# Reading substitutions in a minibinder against a lantibiotic biosynthesis protein

The target is a lantibiotic biosynthesis protein from Lactiplantibacillus, or possibly one domain of it.

Target sequence: MAEENIIVGICGAGTILGIPEYLAMLSSRVGHVRVIATKNATQVMSETALSMVCEHVYTDDISFKGDQNHISLSRWADMMIFLPATANTIGKLANGIADTFLTTTALAFNKKKVIFPSMNNLMWENTLVQENLSKLDKFGFDVYKPIMDQTFEIASQKMRRNITIPSLTEVLKQLNETYGTSLSIK

Starting 65-residue minibinder: RRFKFPGLSGEELLQAYKELIKIYFPSLLATPEGKEFLFDFSLDVVVSNGVPEDKAERVLDEAIN

Folding the sequences together gives this model.
């Protein structure tokens, strides 16, 4: 399978500021990368910064008709990657909710969808989140295991745990192991 | 298929790109291999947008190395 056309969905998780280097590496290893950024993602990451690492940036506050809509984008893409995916987006995907450009495009997309979750540990441990992830796995999504990142919270005097996306090297390794013939860069 | 920065001139684009490198590419800046990739990637982006190659090389070398 040629892995030349990739949609990357970017959600408003705490790891979003590190995403441009993931996109740069993806863009250099696959043919084409386009980004859909949620409203929360664009409040943290400028559209200009994303534009330096992909071919086009779509945002949730854009309404399109004609050839710049969710259907034409879905037909263009060979794969969708959610990097990072928040608990909110995971829940919408698992339950067929299509209320944003990202979720509407995902619902119309009938090829491989890949999930890299990121959220705080309390949300991760919530059985509703775990049930939603299980549903996505059953529905043919490839859900990748996140890593735990621990920080000390001074106010509470407790370690705070977040789950986040793997390192750049590990994400590329996991994608290569699953889709390996498609990571040639021209 | 080249990446584009609408509304920026070659010089404005190079300066904006230089300022963004340290914010958005910290893992790539942490190793010699990452720096080499970032230099080549960034050079291609800025030259494709009209920045003269010799100027781009000097500014990007300073920003990355």
């Amino acid at each position: 399978m040629a892995e030349e056309n990739i949609i990357v969905g970017i959600c408003g998780a705490g790891t979003i500021l590190g995403i441009p280097e993931y996109l740069a590496m993806l863009s250099s290893r696959v043919g084409h990368v386009r980004v859909i950024a949620t409203k929360n993602a664009t409040q943290v990451m400028s559209e200009t910064a994303l534009s330096m690492v992909c071919e086009h940036v779509y945002t949730d506050d854009i309404s399109f008709k004609g050839d710049q809509n969710h259907i034409s984008l879905s037909r263009w893409a060979d794969m969708m990657i959610f990097l990072p995916a928040t608990a909110n987006t995971i829940g919408k995907l698992a339950n067929g909710i299509a209320d944003t450009f990202l979720t509407t495009t995902a619902l119309a997309f009938n090829k491989k969808k890949v999930i890299f979750p990121s959220m705080n540990n309390l949300m991760w441990e919530n059985t509703l989140v775990q049930e939603n992830l299980s549903k996505l796995d059953k529905f043919g999504f490839d859900v990748y295991k996140p890593i735990m990142d621990q920080t000390f919270e001074i106010a509470s005097q407790k370690m705070r745990r977040n789950i986040t996306i793997p390192s750049l090297t590990e994400v590329l390794k996991q994608l290569n192991e699953t889709y390996g013939t498609s990571l040639s860069i021209k | 298929r080249r990446f584009k920065f609408p509304g920026l001139s070659g010089e404005e684009l190079l300066q904006a790109y230089k300022e963004l490198i340290k914010i958005y590419f910290p893992s790539l800046l942490a190793t010699p291999e990452g720096k080499e990739f970032l230099f080549d990637f960034s050079l291609d982006v800025v030259v494709s947008n009209g920045v003269p190659e010799d100027k781009a090389e000097r500014v990007l070398d300073e920003a990355i190395n």

The site centres on target helical stretches L17–S28 and T48–V53, with the adjoining loop at C54 and E55. All structures and binding outcomes here come from computation, and none has been measured.

Each mutant is built on the current lead, initially the starting design, and compared with it. Residues belong to the binder unless marked as the target's.

## R1V + F41Y

Problem: Choose one label for R1V + F41Y: beneficial, detrimental, or neutral.

Solution: Neutral, as predicted, so the starting design stays. The mutant removes a positive side chain from the opening loop and adds a hydroxyl in helix 3. Neither design is placed reliably on the target, leaving no contacts to interpret.

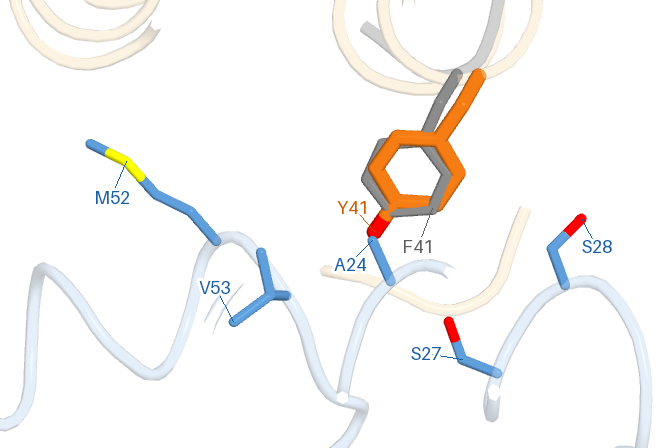
F41Y near target A24, S27, S28, M52 and V53, with the old side chain gray, the new one orange and target residues blue. The close-ups each come from a single predicted structure, whose polar contacts are dashed; some don't hold up in repeat predictions, and the text doesn't count them.

## R1V + L28Q

Problem: How does R1V + L28Q alter the way the binder recognises the target?

Solution: Predicted recognition worsens, and the mutant is dropped. Since R1V also appears in the neutral mutant, suspicion falls on the polar glutamine replacing leucine in helix 2. Placement remains too uncertain to confirm this.

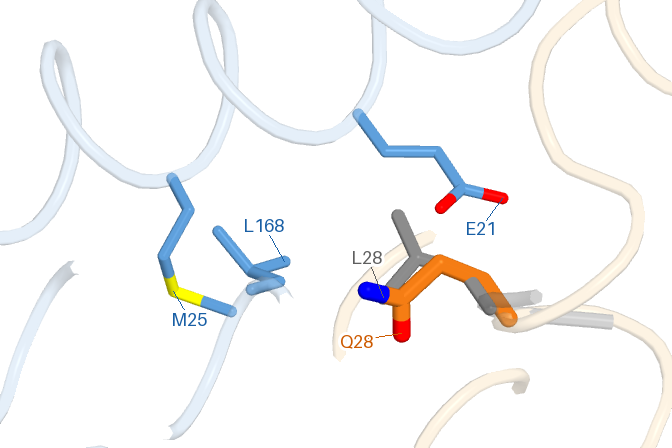
L28Q near target E21, M25 and L168.

## F25M + L28V

Problem: Should F25M + L28V go into the affinity-maturation round?

Solution: No; the model suggests it undermines binding. The loop before helix 2 loses an aromatic ring, and position 28 gets a shorter, β-branched side chain that generally suits helices less well. No dependable pose shows which matters.

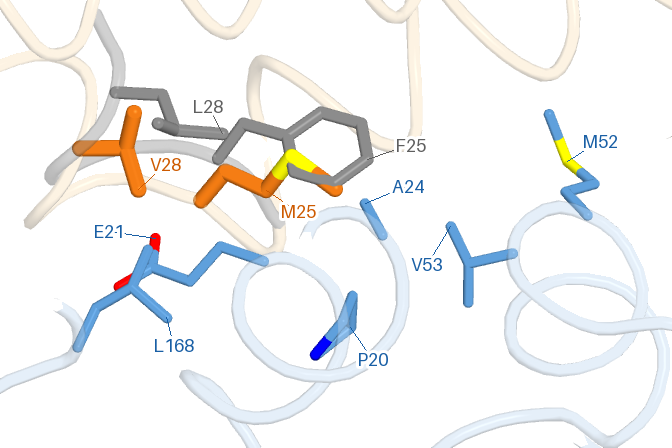
F25M and L28V near target P20, E21, A24, M52, V53 and L168.

## F3L + F25W + F41H

Problem: Categorise F3L + F25W + F41H: affinity-enhancing, affinity-reducing, or affinity-neutral.

Solution: Affinity-reducing in the prediction, so it is discarded. Loop position 3 loses its ring, loop position 25 gains a bulkier one, and position 41 turns more polar. With docking still unresolved, contacts offer no explanation.

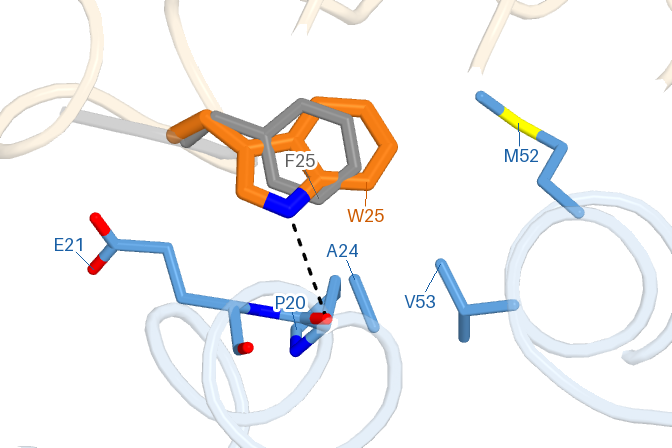
F25W near target P20, E21, A24, M52 and V53.

## Y24H + L28M

Problem: Is Y24H + L28M beneficial, detrimental, or neutral?

Solution: Predicted to be beneficial, it becomes the current lead, and a credible pose emerges. H24, in helix 1, hydrogen-bonds to the backbone of target L17 and nestles against target L17, P20 and M45. M28 lies against target E21, M25 and L168, its backbone hydrogen-bonding to that glutamate. A compact polar ring and a flexible hydrophobic chain plausibly fit these patches, though their contributions cannot be separated.

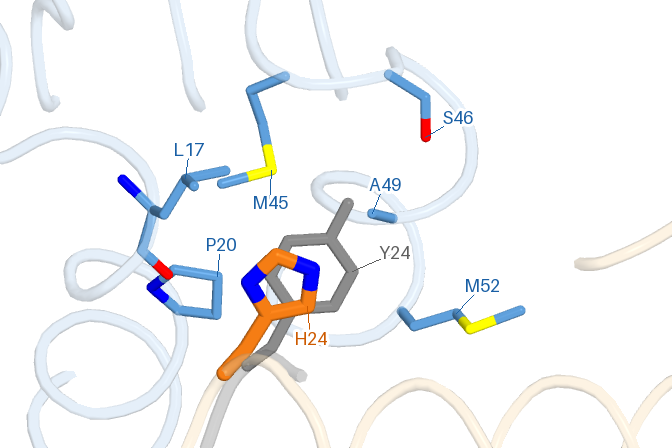
Y24H near target L17, P20, M45, S46, A49 and M52.

## F5P + Y17F + F41Y

Problem: What does F5P + Y17F + F41Y do to recognition of the target?

Solution: Recognition improves in the model, and all three substitutions carry forward. Y41 retains phenylalanine's contact with target A24 and V53, adding hydrogen bonds to target S27 and the M52 backbone. In the opening loop, P5 keeps target S51 but loses M52. In helix 1, F17 still touches target M52 but cannot bond to its backbone.

The new hydroxyl may outweigh these losses, although F41Y shows no benefit alongside R1V in the poorly docked starting design.

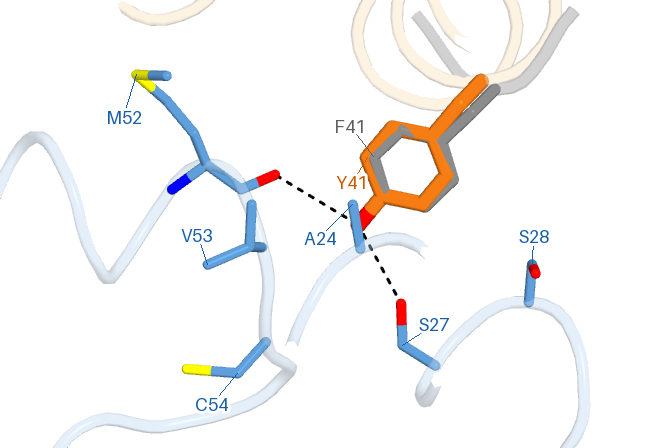
F41Y near target A24, S27, S28, M52, V53 and C54.

## F3Y + P5N

Problem: Does F3Y + P5N belong in the affinity-maturation round?

Solution: No; it is expected to weaken binding. F3 rests against target V53, C54 and E55, whereas Y3 only grazes them. N5 loses proline's contact with target S51. R2 gains a salt bridge to target E3, but this apparently cannot offset the looser fit of a more polar loop.

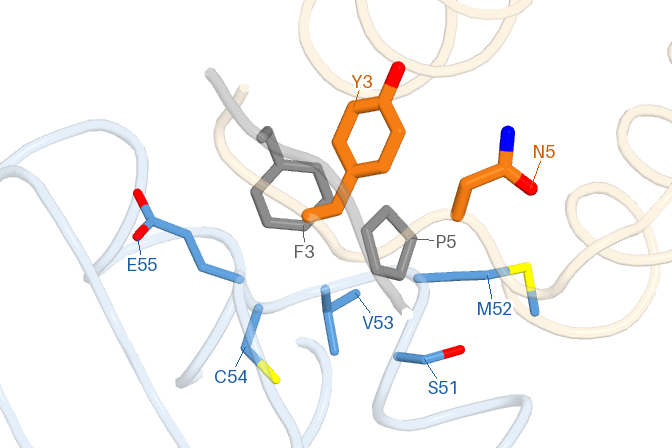
F3Y and P5N near target S51 through E55.

## R1P + V45T

Problem: Is R1P + V45T affinity-enhancing, affinity-reducing, or affinity-neutral?

Solution: Affinity-neutral by computation, so the current lead stands. Neither residue at position 1 engages the target consistently. In helix 3, threonine brushes target M52 just as the similarly shaped valine does. Y41 loses its bond to the target M52 backbone without evident cost.

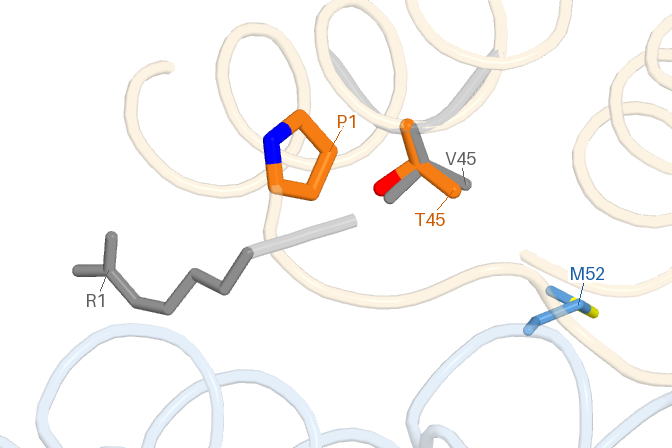
R1P and V45T with target M52, the old binder overlaid on the new pose.

## P5F + G7S

Problem: Which label fits P5F + G7S: beneficial, detrimental, or neutral?

Solution: Beneficial, the model predicts, and this is the new current lead. Where proline meets only target S51, the restored F5 spreads across target M52, V53, C54 and E55. F3 moves from that stretch to target S27 and S28, and R2 bonds to the target S28 backbone. S7 skims target S51, E55 and H56, which glycine does not steadily reach. The loop's broader coverage probably helps, though neither substitution is tested alone.

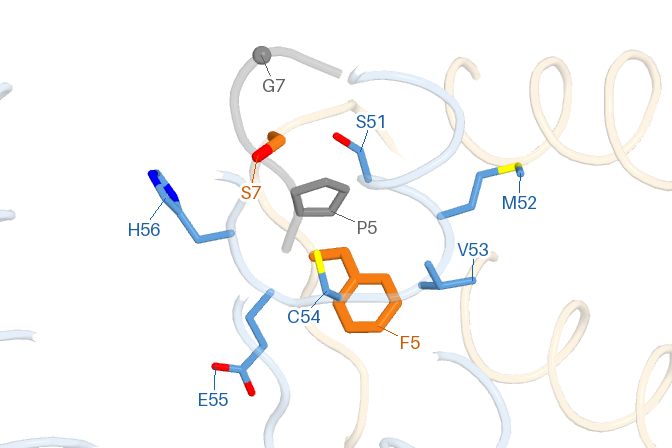
P5F and G7S near target S51 through H56.

## S7T + L13F + A16F + F17M

Problem: How does S7T + L13F + A16F + F17M affect recognition?

Solution: Predicted recognition worsens sharply, and the mutant is rejected. In the current lead, L13, A16 and F17 of helix 1 all press against target M52, while S7 makes only light contact nearby. The mutant no longer docks convincingly. New rings at 13 and 16 may crowd the methionine, but the lost ring at 17 or added methyl at 7 could contribute.

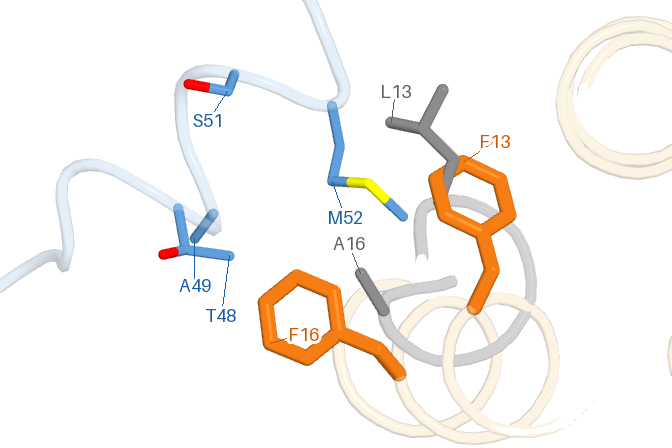
A16F and L13F near target T48, A49, S51 and M52.

## L13D + S27N

Problem: Should affinity maturation take up L13D + S27N?

Solution: No; it is predicted to undermine binding severely. In helix 2, N27 preserves serine's hydrogen bonds to target E21. D13, however, loses leucine's contact with target M52, and the pose shifts, taking R2 and F3 off target S28. The likelier cause is a charged carboxylate where a hydrophobic partner is needed.

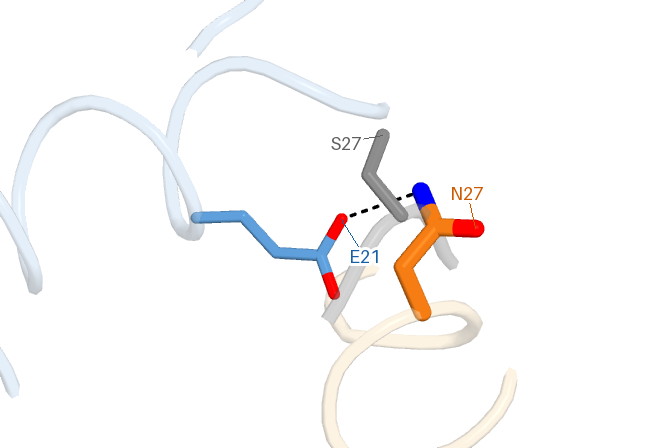
S27N beside target E21.

## F5N + L13Q + I23F

Problem: Categorise F5N + L13Q + I23F as affinity-enhancing, affinity-reducing, or affinity-neutral.

Solution: Strongly affinity-reducing in the model, so it is set aside. N5 gives up the ring's spread over target M52 through E55 and merely brushes target E55 and H56. Q13 loses target M52, while position 23 in helix 1 stays marginal to target L17. The polar amides seem to be poor replacements for hydrophobic contact, even with F3 moving onto the vacated patch.

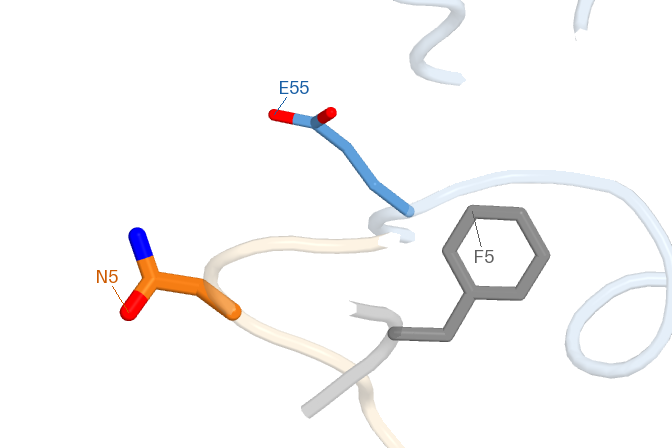
F5N with target E55, the old binder overlaid on the new pose.

## L8I + F17V

Problem: Label L8I + F17V as beneficial, detrimental, or neutral.

Solution: Detrimental by prediction; the current lead is kept. Loop position 8 trades target S51 for T48, and V17 scarcely reaches target M52, which phenylalanine covers. F3 also leaves target S27 and S28. Valine is probably too short, although the branching change at 8 may share the blame.

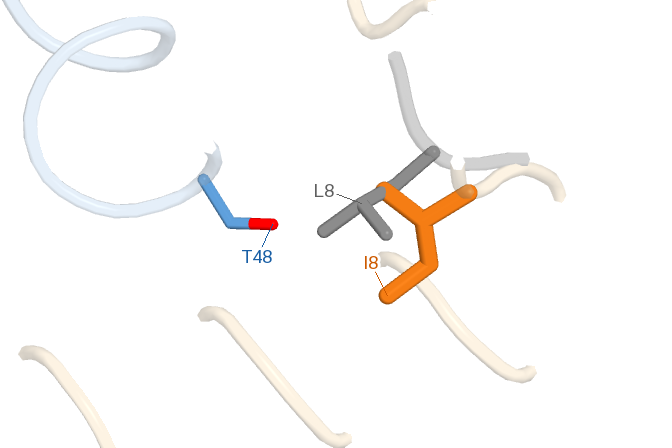
L8I with target T48, the old binder overlaid on the new pose.

## R2E + F17Y + I21M + S42T

Problem: How does R2E + F17Y + I21M + S42T change recognition?

Solution: Computed recognition improves, and all four enter the current lead. Y17 keeps the ring against target M52 and regains the hydrogen bond to its backbone, while Y41 loses its own. E2 gives up arginine's bonds to the target S27 and S28 backbone, but R1 now bonds to the former and makes a salt bridge with target E3. P6 also meets target E55.

Positions 21 (helix 1) and 42 (helix 3) lack consistent target contact before and after. The restored hydroxyl and repositioned loop are both plausible sources of the gain.

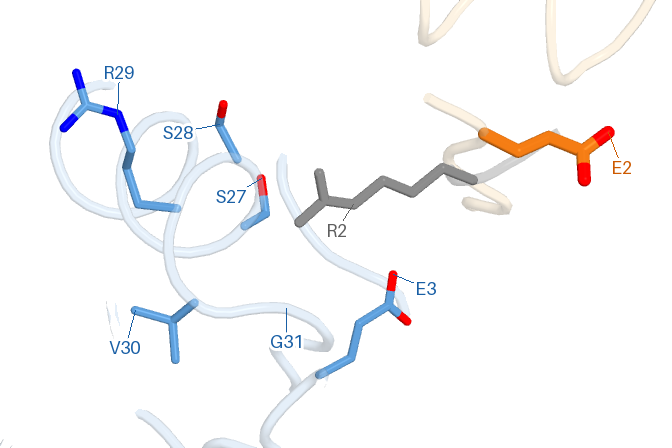
R2E near target E3 and S27 through G31.

## K4G + H24N

Problem: Should K4G + H24N advance to affinity maturation?

Solution: No; predicted binding falls steeply. Loop residue K4 only grazes target E55, and G4 gains a backbone-to-backbone hydrogen bond with target S51. N24, however, retains only target P20, losing histidine's backbone bond to target L17 and its contact with target L17, M45 and A49. The amide probably underfills this spot. Glycine may also loosen the loop, as F3 loses target S28 and F5 loses target M52.

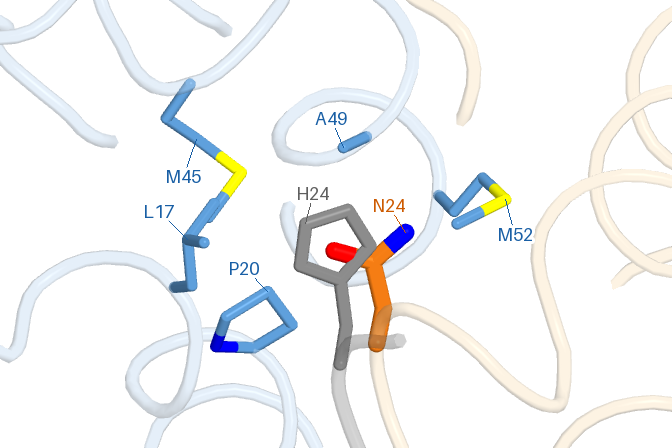
H24N near target L17, P20, M45, A49 and M52.

## F3S + Y17H

Problem: Where does F3S + Y17H fall: affinity-enhancing, affinity-reducing, or affinity-neutral?

Solution: Markedly affinity-reducing, as modelled, and it is not kept. H17 preserves both tyrosine's contact with target M52 and the backbone bond. S3 loses target S28, while R1 releases target E3 and S27, and P6 leaves target E55. This suggests that F3 steadies the loop, though histidine's smaller, more polar ring may also carry a cost.

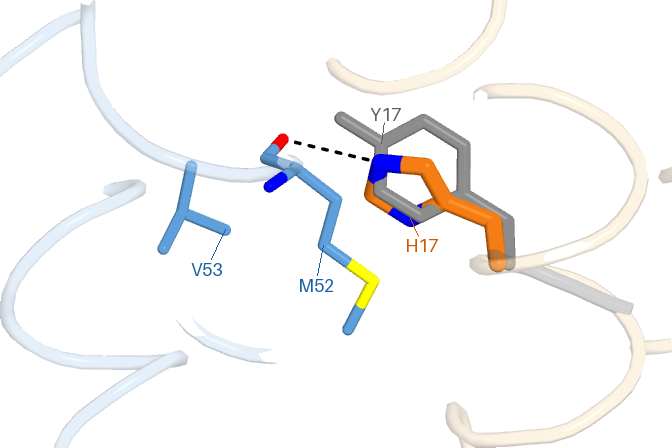
Y17H beside target M52 and V53.

## F25Y + M28P

Problem: Choose a label for F25Y + M28P: beneficial, detrimental, or neutral.

Solution: Highly detrimental in the prediction, so the current lead stays. F25 sits among target P20, E21, M52 and V53, while M28 contacts target E21, M25 and L168. The mutant has no trustworthy pose. Proline lacks the backbone NH that could bond to target E21 and may distort helix 2, while tyrosine's hydroxyl may fit poorly in a largely nonpolar space.

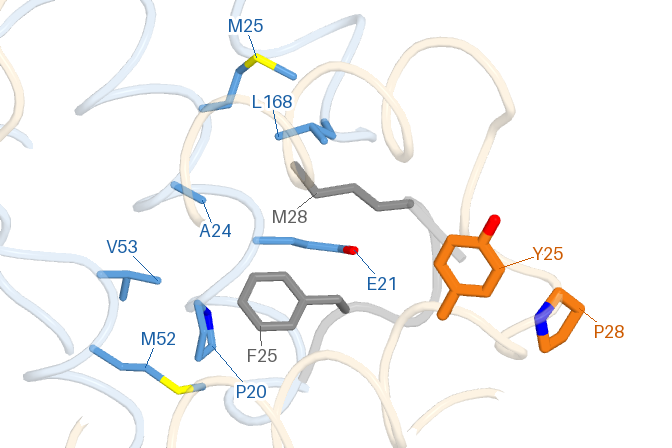
F25Y and M28P overlaid on the earlier design's pose, near target P20, E21, A24, M25, M52, V53 and L168.

## The resulting design

The best design overall is the R2E + F17Y + I21M + S42T mutant. It is predicted to bind far better than the start, with a confidently modelled interface. Positions 5 and 17 have reverted, leaving R2E + G7S + I21M + Y24H + L28M + F41Y + S42T as the net change.

Final sequence: REFKFPSLSGEELLQAYKELMKIHFPSMLATPEGKEFLFDYTLDVVVSNGVPEDKAERVLDEAIN

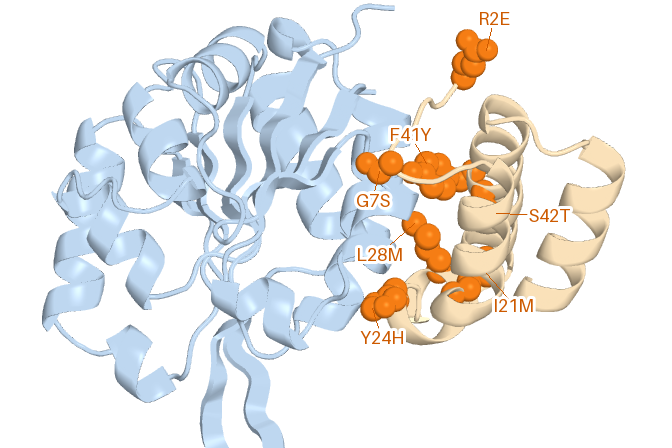
The final complex, with the target pale blue, the binder pale orange and side chains that differ from the start as orange spheres.

## What this target wants

The predictions favor a hydrophobic cradle around target M52, formed by F5, L8, L13, A16, Y17, L20 and F25. Leucine suits position 13, and a small side chain appears safest at 16. Position 17 does best with tyrosine or phenylalanine.

Along the target's L17–S28 helix, they favor histidine at 24, combining ring contact with a backbone hydrogen bond. P26, S27 and M28 gather around target E21, with methionine's flexible chain also reaching target M25 and L168. F37 and Y41 cover target S28, and Y41 hydrogen-bonds to target S27. In the opening loop, phenylalanines at 3 and 5 supply broad contact, while R1 pairs with target E3.

The models disfavor mutants with polar or charged residues at 13, asparagine at 5 or 24, extra bulk at both 13 and 16, valine at 17, proline at 28, or replacements for F3 or F25. Because every mutant combines substitutions, these preferences remain inferences about individual positions.